Sequence changes in a nanobody modelled against a TraR/DksA family regulator

The target was a TraR/DksA family transcriptional regulator from an Actinomycetota bacterium.

Target sequence: MTDTTSQPFTKDELVEIRAGLAQQAATLRHDLADTRSDIDGITQDSGSAAGDDLADSGSKIFEREQEMYVAEQISESLSQVLFAIERIDEGTYGICEDCGLQIGRERLEAYPRATLCMSCKKRRAREG

Starting nanobody (VHH) binder, numbered sequentially along the chain: EVQLVESGGGLVQAGGSLRLSCVASGITDPSAPMAWYRQPPGNERDWVATIKDEETQYADSVKGRFTVSRDNAKNTLYLQMNSLEPEDTATYYCWDNLNRIWGQGTLVTVSS

Structure prediction before any mutation:
Amino acid sequence: MTDTTSQPFTKDELVEIRAGLAQQAATLRHDLADTRSDIDGITQDSGSAAGDDLADSGSKIFEREQEMYVAEQISESLSQVLFAIERIDEGTYGICEDCGLQIGRERLEAYPRATLCMSCKKRRAREG
Amino acid sequence: EVQLVESGGGLVQAGGSLRLSCVASGITDPSAPMAWYRQPPGNERDWVATIKDEETQYADSVKGRFTVSRDNAKNTLYLQMNSLEPEDTATYYCWDNLNRIWGQGTLVTVSS
């Protein structure tokens, strides 16, 4: 029904989780840089042709918007990972940001950067 | 700014009871989630109990023995601890989830 109670992680387990999150952060930083480079390339192409074809301009605008959406998703993921690392360092890892209840151990094992318990994640998805 | 002050700690015999208080001062949100944590000597801080509105959660090690409650009129969080065991010996901290602040802690020592 609900994932309302979990055992605390040991110090050794937190060290391993932190290391995995740090590796994820490095990967996400790289992916974000690549995505931003792709956006810059699209932007340069969009401004290059004299007397641009409206169909070509519309296609490049759509492509740029898709890449910007991807960059936003990567940036949000990176923020979540960095926030999880900060919480490990503060000694507050596993506290749900919205309700203050413990995020279930099984959820954190599957998704170490989670900042919301399952109930609060579902509630936010319904609200927005 | 919000400050949290715990009190009510002390020395108690195994099997005894103790009630901790955490008074919040400053501008507070009475619906904000609050929690108790504890740090046993030489160990890391562990979660004990959380209250949000009227929903409560407890660590397995304290279920049935500890009760968290809140008096919003007094901006006070309580932890009623019954059937205390030596393993409950720790410094107990109050946590305000919205402001992400800790209290200074109150020491509980349970003698065998």
């Amino acid at each position: 029904m609900t994932d309302t109670t979990s055992q605390p992680f040991t110090k050794d387990e937190l060290v391993e989780i932190r290391a995995g999150l740090a590796q994820q952060a490095a990967t996400l930083r790289h992916d974000l840089a690549d995505t931003r480079s792709d956006i810059d390339g699209i932007t340069q192409d969009s401004g290059s042709a004299a007397g641009d074809d409206l169909a070509d301009s519309g296609s490049k605008i759509f492509e740029r918007e898709q890449e910007m959406y991807v960059a936003e998703q990567i940036s949000e993921s990176l923020s979540q990972v960095l926030f999880a690392i900060e919480r490990i360092d503060e000694g507050t890892y596993g506290i749900c940001e919205d309700c203050g209840l413990q995020i279930g151990r099984e959820r954190l094992e599957a998704y170490p950067r989670a900042t919301l318990c399952m109930s609060c994640k579902k509630r936010r998805a319904r609200e927005g | 700014e919000v400050q949290l002050v715990e009190s009510g700690g002390g020395l108690v015999q195994a099997g005894g009871s103790l009630r901790l208080s955490c008074v919040a001062s400053g501008i507070t949100d009475p619906s904000a989630p609050m929690a108790w944590y504890r740090q046993p000597p030489g160990n890391e801080r562990d979660w004990v109990a959380t209250i949000k509105d009227e929903e409560t959660q407890y660590a397995d090690s304290v279920k049935g023995r500890f009760t968290v409650s809140r008096d919003n009129a007094k901006n006070t969080l309580y932890l009623q601890m019954n059937s205390l065991e030596p393993e409950d010996t720790a410094t107990y901290y109050c946590w305000d989830n919205l402001n992400r602040i800790w209290g200074q802690g109150t020491l509980v020592t349970v003698s065998s």

All structures and binding outcomes were computed predictions, and none was checked by experiment.

Round 1 introduced Glu55→Val in the binder's CDR2, where the glutamate had no stable contact with the target. Given this change, the binder was predicted to bind better than the starting design, and the variant became the reference for the next comparison. Val55 lay against target Leu101, suggesting that a nonpolar side chain suited this leucine better than a charged one. Binder Trp47 also reached target Pro8, and the backbones of binder Tyr58 and Asp60 formed hydrogen bonds to target Gln7, while contacts with target Ile95 and Lys11 were lost.

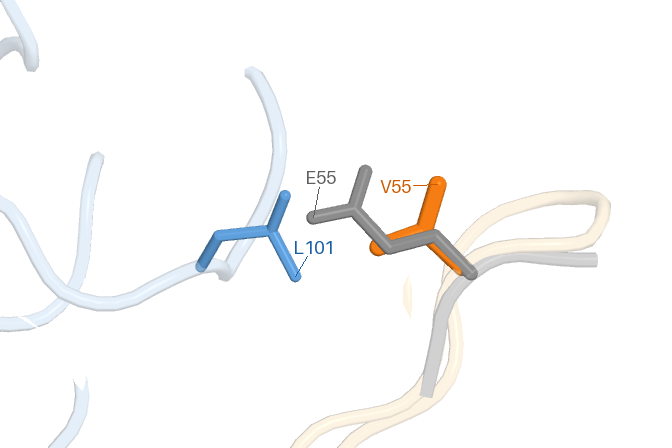
Glu55→Val near target Leu101, with the old binder overlaid on the new pose, the old side chain gray, the new one orange and the target blue. These views use one predicted model apiece and draw its polar contacts as dashes; some don't hold up in repeat predictions, and the text doesn't count them.

Round 2 tested Val55→Lys + Gln57→Ser. Both original residues touched target Leu101, and Gln57 also met target Gln102 and hydrogen-bonded to its backbone. Predicted binding deteriorated sharply, and the reference was kept. No reliable binding geometry emerged. Poorer packing around the leucine was a plausible cause, but the two changes could not be separated.

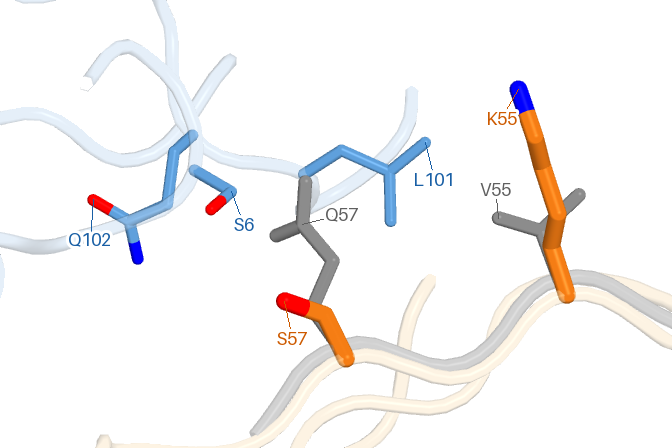
Val55→Lys + Gln57→Ser overlaid on the earlier pose, with target Ser6, Leu101 and Gln102.

Round 3 made Asn97→Asp in CDR3. The asparagine had hydrogen-bonded to the backbone of target Cys96 and Glu97 and rested against Gly100. Relative to the reference, the computed outcome was a large loss, and the change was dropped. The binder could not be placed with confidence. Aspartate lacks the amide's hydrogen-bond donor and adds a negative charge, which may have been a poor match for the acidic target loop in this sequence context.

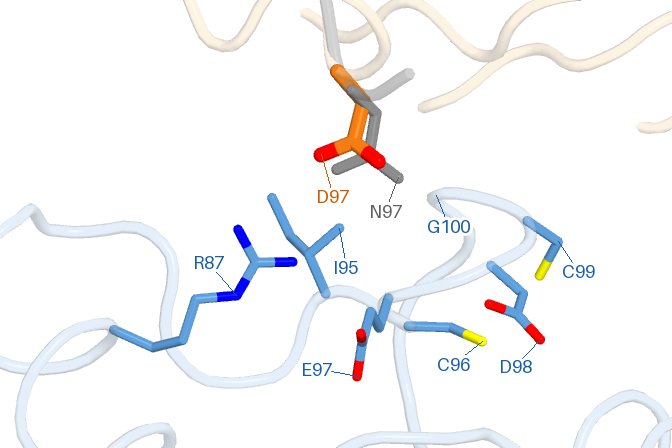
Asn97→Asp with target Arg87 and the loop from Ile95 to Gly100.

Round 4 combined Gln57→Leu + Asn97→Arg, replacing the binder amides that bonded to the target backbone at Gln102 and at Cys96 and Glu97, respectively. With these changes, the target was expected to be held far more weakly, so the reference stood. The model gave no dependable complex. Losing either amide, or accommodating the long arginine, could have been responsible.

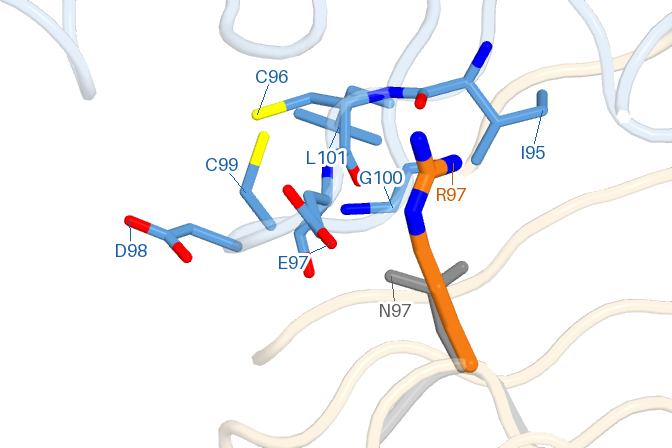
Asn97→Arg overlaid on the earlier pose, with target Ile95 to Leu101.

Round 5 tested Pro33→Ile + Asn97→Asp. Pro33, in CDR1, had touched target Cys99 and Gly100, while Asn97 bonded to the backbone of the same loop. Given this pair, the binder was predicted to bind better, and both changes entered the reference. The binder shifted on the target. Ile33 covered target Asp98, Cys99 and Gly100, and Asp97 formed a salt bridge with target Arg87, although it also lay near the like-charged Glu90. Binder Thr50 gained a hydrogen bond to the target Gly100 backbone, and binder Glu44 and Lys52 reached target Lys11 and Asp98. The round 1 contacts made by binder Trp47, Val55 and Tyr58 were lost. Since Asp97 had fared badly alone, its acceptance depended on Ile33, which perhaps supported a position from which the aspartate could reach the arginine.

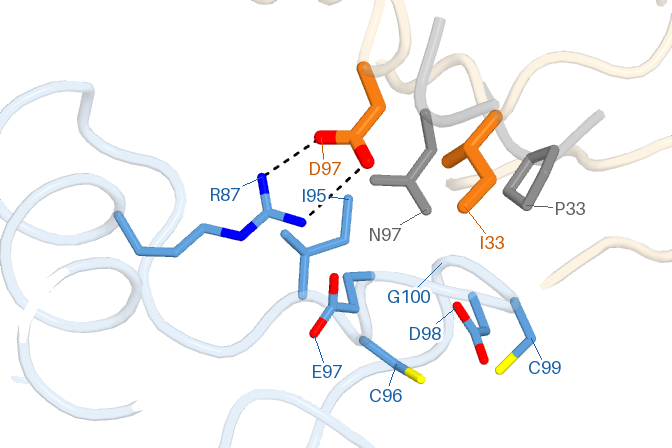
Pro33→Ile + Asn97→Asp with target Arg87 and Ile95 to Gly100.

Round 6 made Ile33→Met, replacing the side chain that covered target Asp98, Cys99 and Gly100. Modelled binding deteriorated, and isoleucine was retained. Met33 touched target Ile95 and Gly100 but left Asp98 and Cys99. New hydrogen bonds from binder Glu44 and Lys52 to the target backbone did not compensate. The flexible, unbranched methionine probably fitted the loop less snugly.

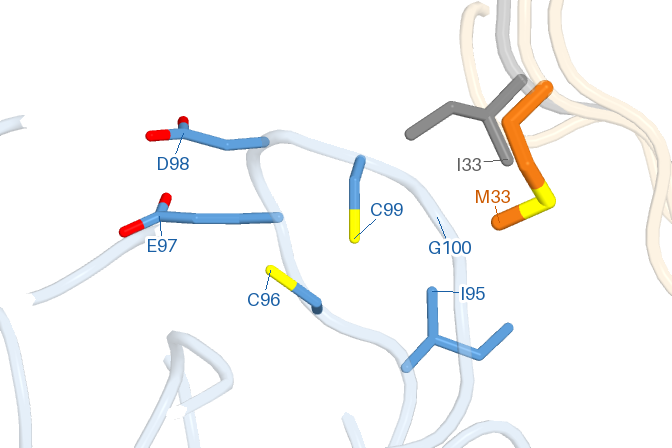
Ile33→Met with target Ile95 to Gly100.

Round 7 introduced Gln57→Ser alone, at a binder position that now touched only target Leu101. The predicted outcome against the reference was a large loss, and glutamine stayed. No convincing arrangement of the complex was found. Serine was probably too short and polar to reproduce the glutamine's packing against the leucine.

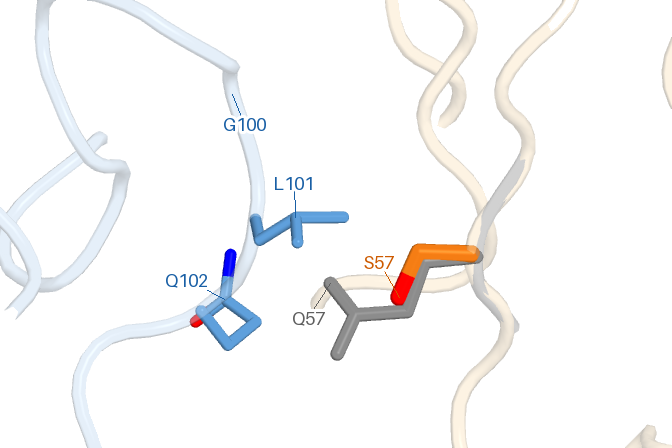
Gln57→Ser overlaid on the earlier pose, with target Gly100, Leu101 and Gln102.

Round 8 combined Ile33→Val + Gln57→Val, shortening the binder residues that met target Asp98 to Gly100 and target Leu101, respectively. Had these been adopted, the target would have been held far more weakly, according to the prediction. The binder's placement was uncertain, and the reference was unchanged. Both valines offered nonpolar surface, so insufficient reach at one or both sites was a possible explanation.

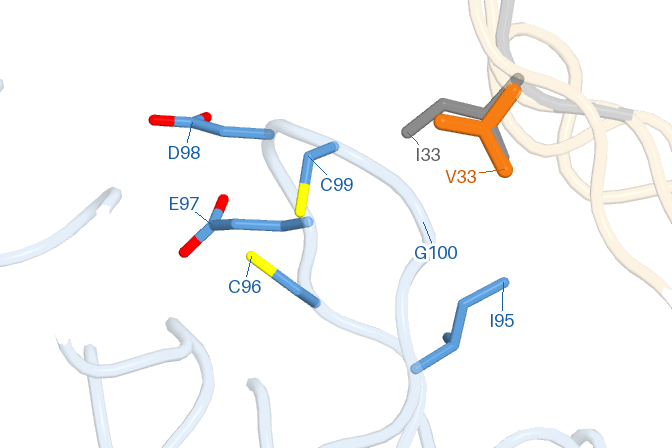
Ile33→Val overlaid on the earlier pose, with target Ile95 to Gly100.

Round 9 made Trp95→Gln in CDR3, where the indole ring had rested on target Glu90 and Thr92. Given glutamine, the binder was predicted to bind much worse, and the change was discarded. There was no trustworthy complex to inspect, but a flexible amide presumably could not replace the ring's broad, flat surface.

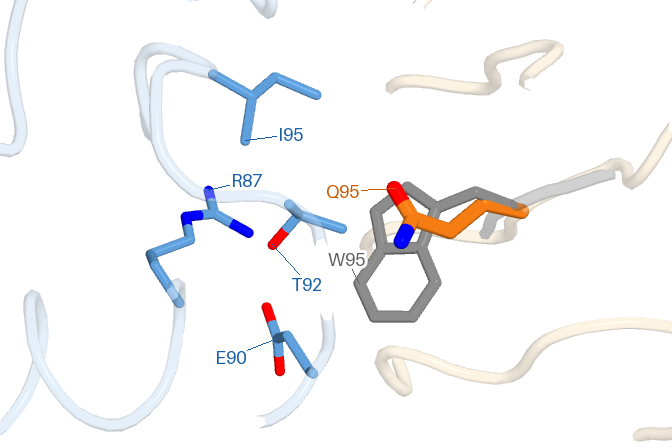
Trp95→Gln overlaid on the earlier pose, with target Arg87, Glu90, Thr92 and Ile95.

Round 10 tested Ile33→Pro + Gln57→Ser, restoring the starting residue opposite target Asp98 to Gly100 and shortening the one against target Leu101. Computed binding deteriorated greatly, leaving the reference in place. The model settled on no credible orientation. This agreed with earlier rounds, in which Ser57 and the pairing of Pro33 with Asp97 had each been unfavorable in the binder.

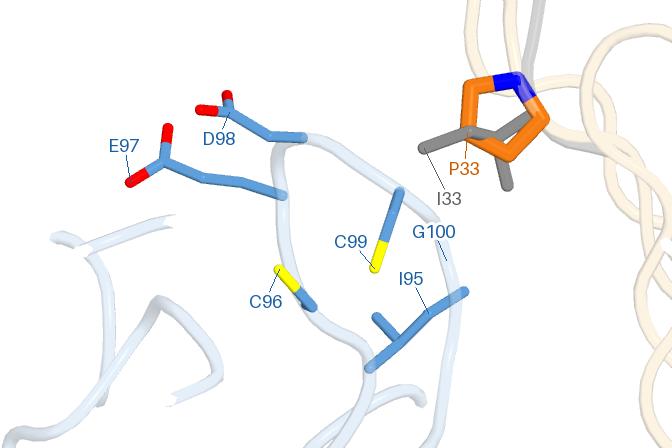
Ile33→Pro overlaid on the earlier pose, with target Ile95 to Gly100.

Round 11 introduced Thr50→Arg + Gln57→His in CDR2. Thr50 had touched target Gly100 and hydrogen-bonded to its backbone, and Gln57 had lain against target Leu101. Compared with the reference, the modelled result was a heavy loss, and neither change was kept. No contacts could be assigned reliably. Arginine may have been too large for a site so near the target backbone, although the histidine could also have contributed.

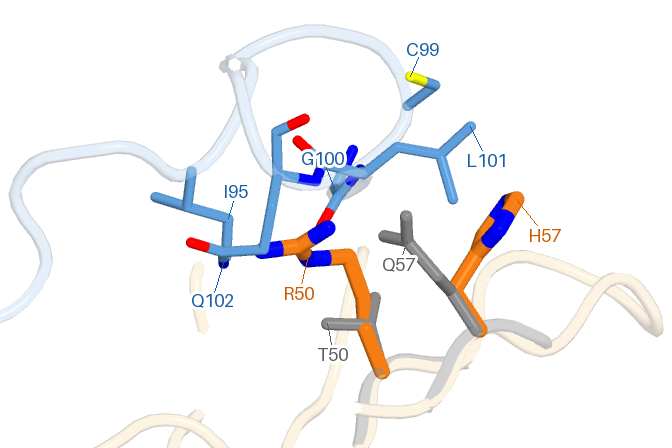
Thr50→Arg + Gln57→His overlaid on the earlier pose, with target Ile95 and Cys99 to Gln102.

Round 12 made Ile33→Gln at the binder's contact with target Asp98, Cys99 and Gly100. With glutamine there, the target was expected to be held much more weakly, and isoleucine remained. The binding geometry was unresolved. As with methionine, a longer and more flexible chain seemed a poor substitute, and its polar end may have added a desolvation cost.

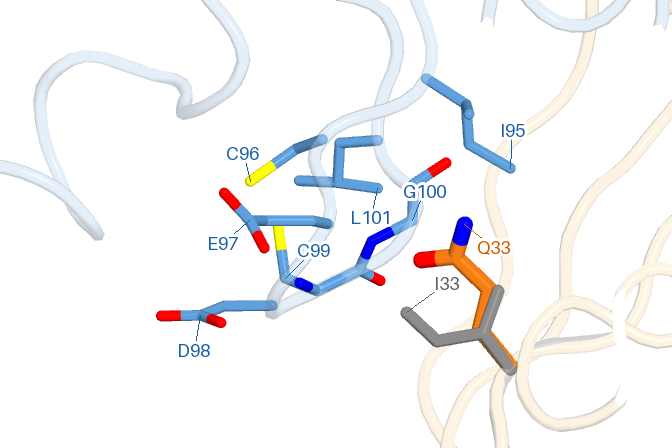
Ile33→Gln overlaid on the earlier pose, with target Ile95 to Leu101.

Round 13 tested Arg100→Ile in CDR3. The arginine had lain against target Phe83 and Glu90 and formed salt bridges with Glu86 and Glu90, despite the nearby positive charge of target Arg87. Given isoleucine, the binder was predicted to bind far worse, so the reference was retained. No well-defined complex resulted. The likeliest reason was the loss of charge pairing with the helix glutamates, which a short hydrocarbon side chain could not supply.

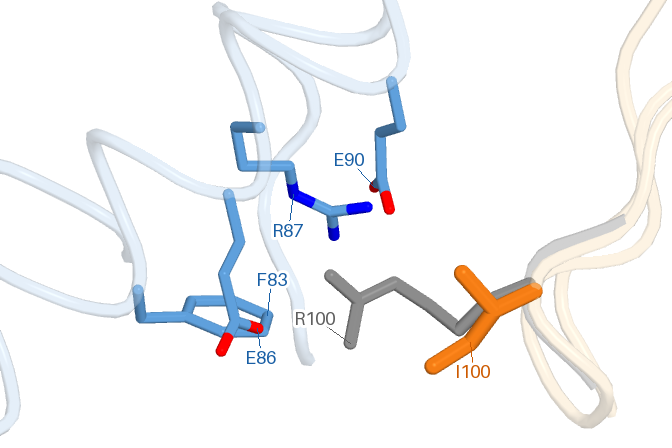
Arg100→Ile overlaid on the earlier pose, with target Phe83, Glu86, Arg87 and Glu90.

Round 14 combined Ile33→Ser + Thr50→Ile. Binder Ile33 had covered target Asp98 to Gly100, and Thr50 had bonded to the target Gly100 backbone. Predicted binding deteriorated severely, and the pair was set aside. The binder could not be positioned reliably. The changes removed nonpolar bulk at one site and a hydroxyl at the other, and either might have loosened the hold on the loop.

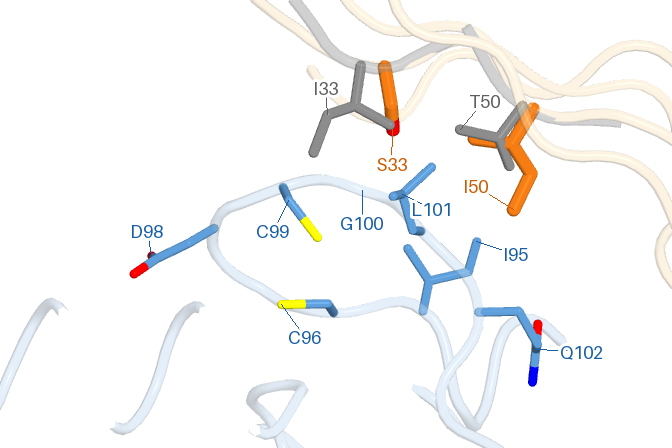
Ile33→Ser + Thr50→Ile with target Ile95, Cys96 and Asp98 to Gln102.

Round 15 introduced Lys52→Arg + Arg100→Tyr. Binder Lys52, in CDR2, had touched target Asp98 and Cys99, while binder Arg100 paired with target Glu86 and Glu90. The computed outcome was a large loss against the reference, which again stood. The model yielded no secure placement. Removal of the salt bridges would have been consistent with round 13, but the effect of Arg52 was not isolated.

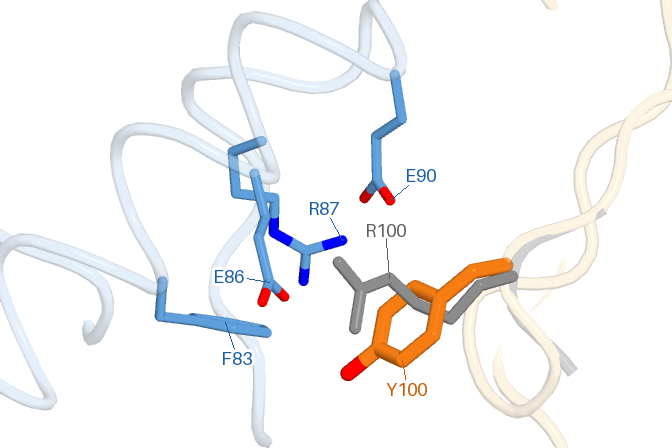
Arg100→Tyr overlaid on the earlier pose, with target Phe83, Glu86, Arg87 and Glu90.

Round 16 made Trp95→His, exchanging the binder ring that lay on target Glu90 and Thr92 for another aromatic group. With histidine, the target was predicted to be held far more weakly, and tryptophan was kept. His95 still touched Thr92 but no longer reached Glu90. Binder Thr50 also lost its hydrogen bond to target Gly100, and binder Trp102 its contact with target Gly91. Together with round 9, this suggested that the site needed the full size of the indole.

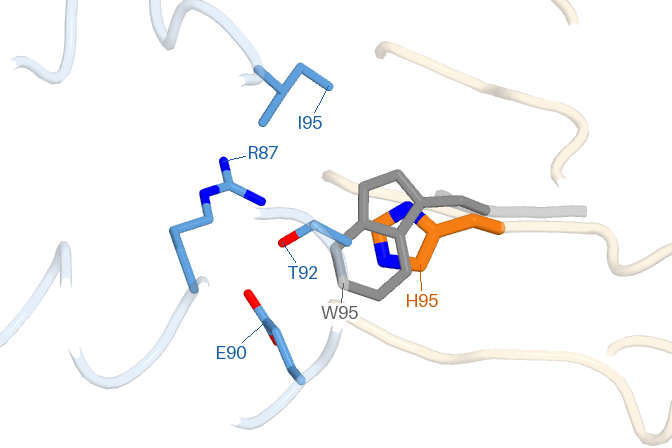
Trp95→His with target Arg87, Glu90, Thr92 and Ile95.

Round 17 tested Thr50→Ser, at the binder residue that touched target Gly100 and hydrogen-bonded to its backbone. Given serine, the binder was expected to bind better, and this variant became the reference. Ser50 preserved both interactions. Binder Trp47 and Glu44 gained hydrogen bonds to the target backbone at Gly100 and Lys11, respectively, and binder Ile33 reached target Glu97, while Lys52 no longer packed against target Asp98. Removing the methyl group while keeping the hydroxyl may have let the loop settle more closely against the binder.

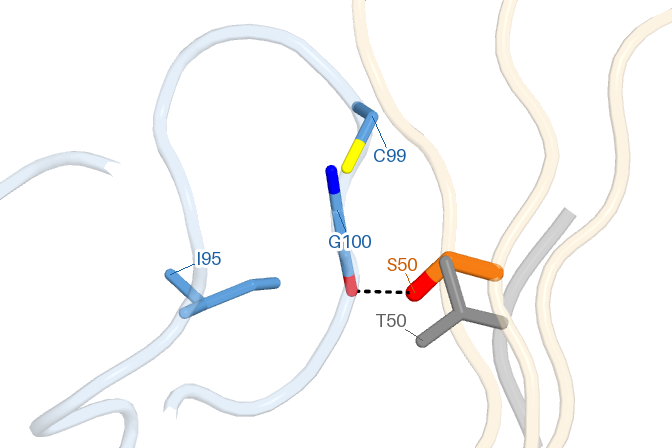
Thr50→Ser with target Ile95, Cys99 and Gly100.

Round 18 combined Ile33→Thr + Ser50→Tyr. Binder Ile33 had touched target Glu97, Cys99 and Gly100, and Ser50 had bonded to that glycine's backbone. Modelled binding deteriorated sharply, and neither change was carried forward. No reliable complex was obtained. The tyrosine ring may have crowded the loop, or the more polar threonine may have packed less well.

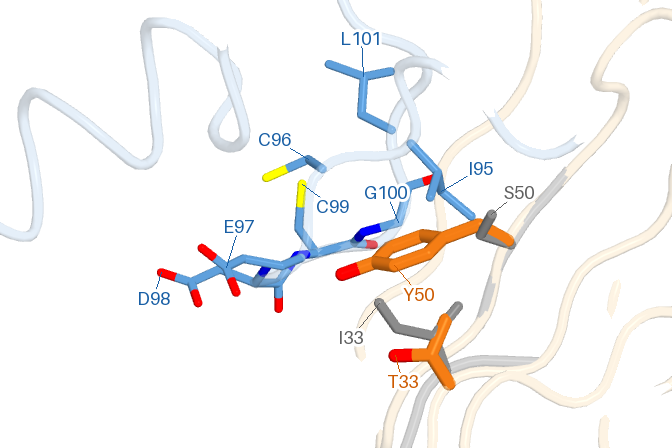
Ile33→Thr + Ser50→Tyr overlaid on the earlier pose, with target Ile95 to Leu101.

The best design overall came from round 17 and carried Pro33→Ile + Thr50→Ser + Glu55→Val + Asn97→Asp. It was predicted to bind far better than the starting design, although confidence in its modelled interface was only moderate.

Final binder sequence: EVQLVESGGGLVQAGGSLRLSCVASGITDPSAIMAWYRQPPGNERDWVASIKDEVTQYADSVKGRFTVSRDNAKNTLYLQMNSLEPEDTATYYCWDDLNRIWGQGTLVTVSS

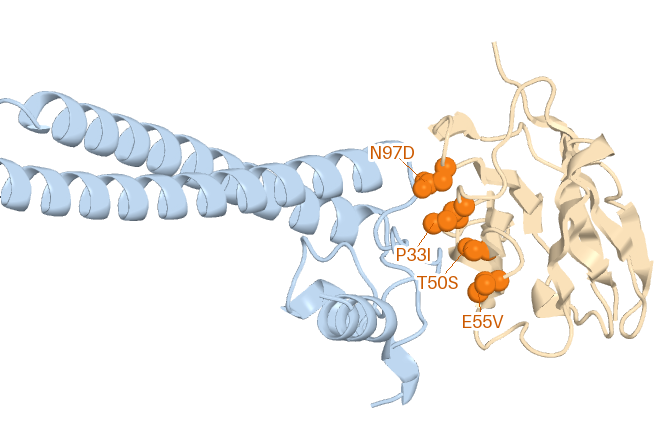
The final complex, with the target pale blue, the binder pale orange and the side chains that differ from the start as orange spheres.

Taken together, the predictions favored a close fit to the target loop from Glu97 to Gln102. Binder position 33 did best with the branched, nonpolar isoleucine, and position 50 with a small hydroxyl side chain bonded to the target Gly100 backbone. Glutamine was preferred at binder position 57, against target Leu101, since every variant lacking it fared much worse, although only serine was tested alone. Binder Trp47 and Lys52 supplied further hydrogen bonds to the loop's backbone, and framework residues Glu44 and Asp46 met the target's N-terminal segment. Binder Val55 helped when introduced but had no steady contact in the final model.

At the target helix bearing Glu86, Arg87 and Glu90, and the turn after it, the predictions favored complementary charges beside large aromatic rings. Binder Arg100 paired with the two glutamates, binder Trp95 and Trp102 covered target Glu90 to Thr92, and binder Asp97 paired with target Arg87 but was part of a gain only alongside Ile33. The predictions argued against a smaller side chain at binder position 95, long flexible ones at 33 and loss of the positive charge at 100. Bulky residues at position 50 also appeared best avoided, though they were tested only together with other changes.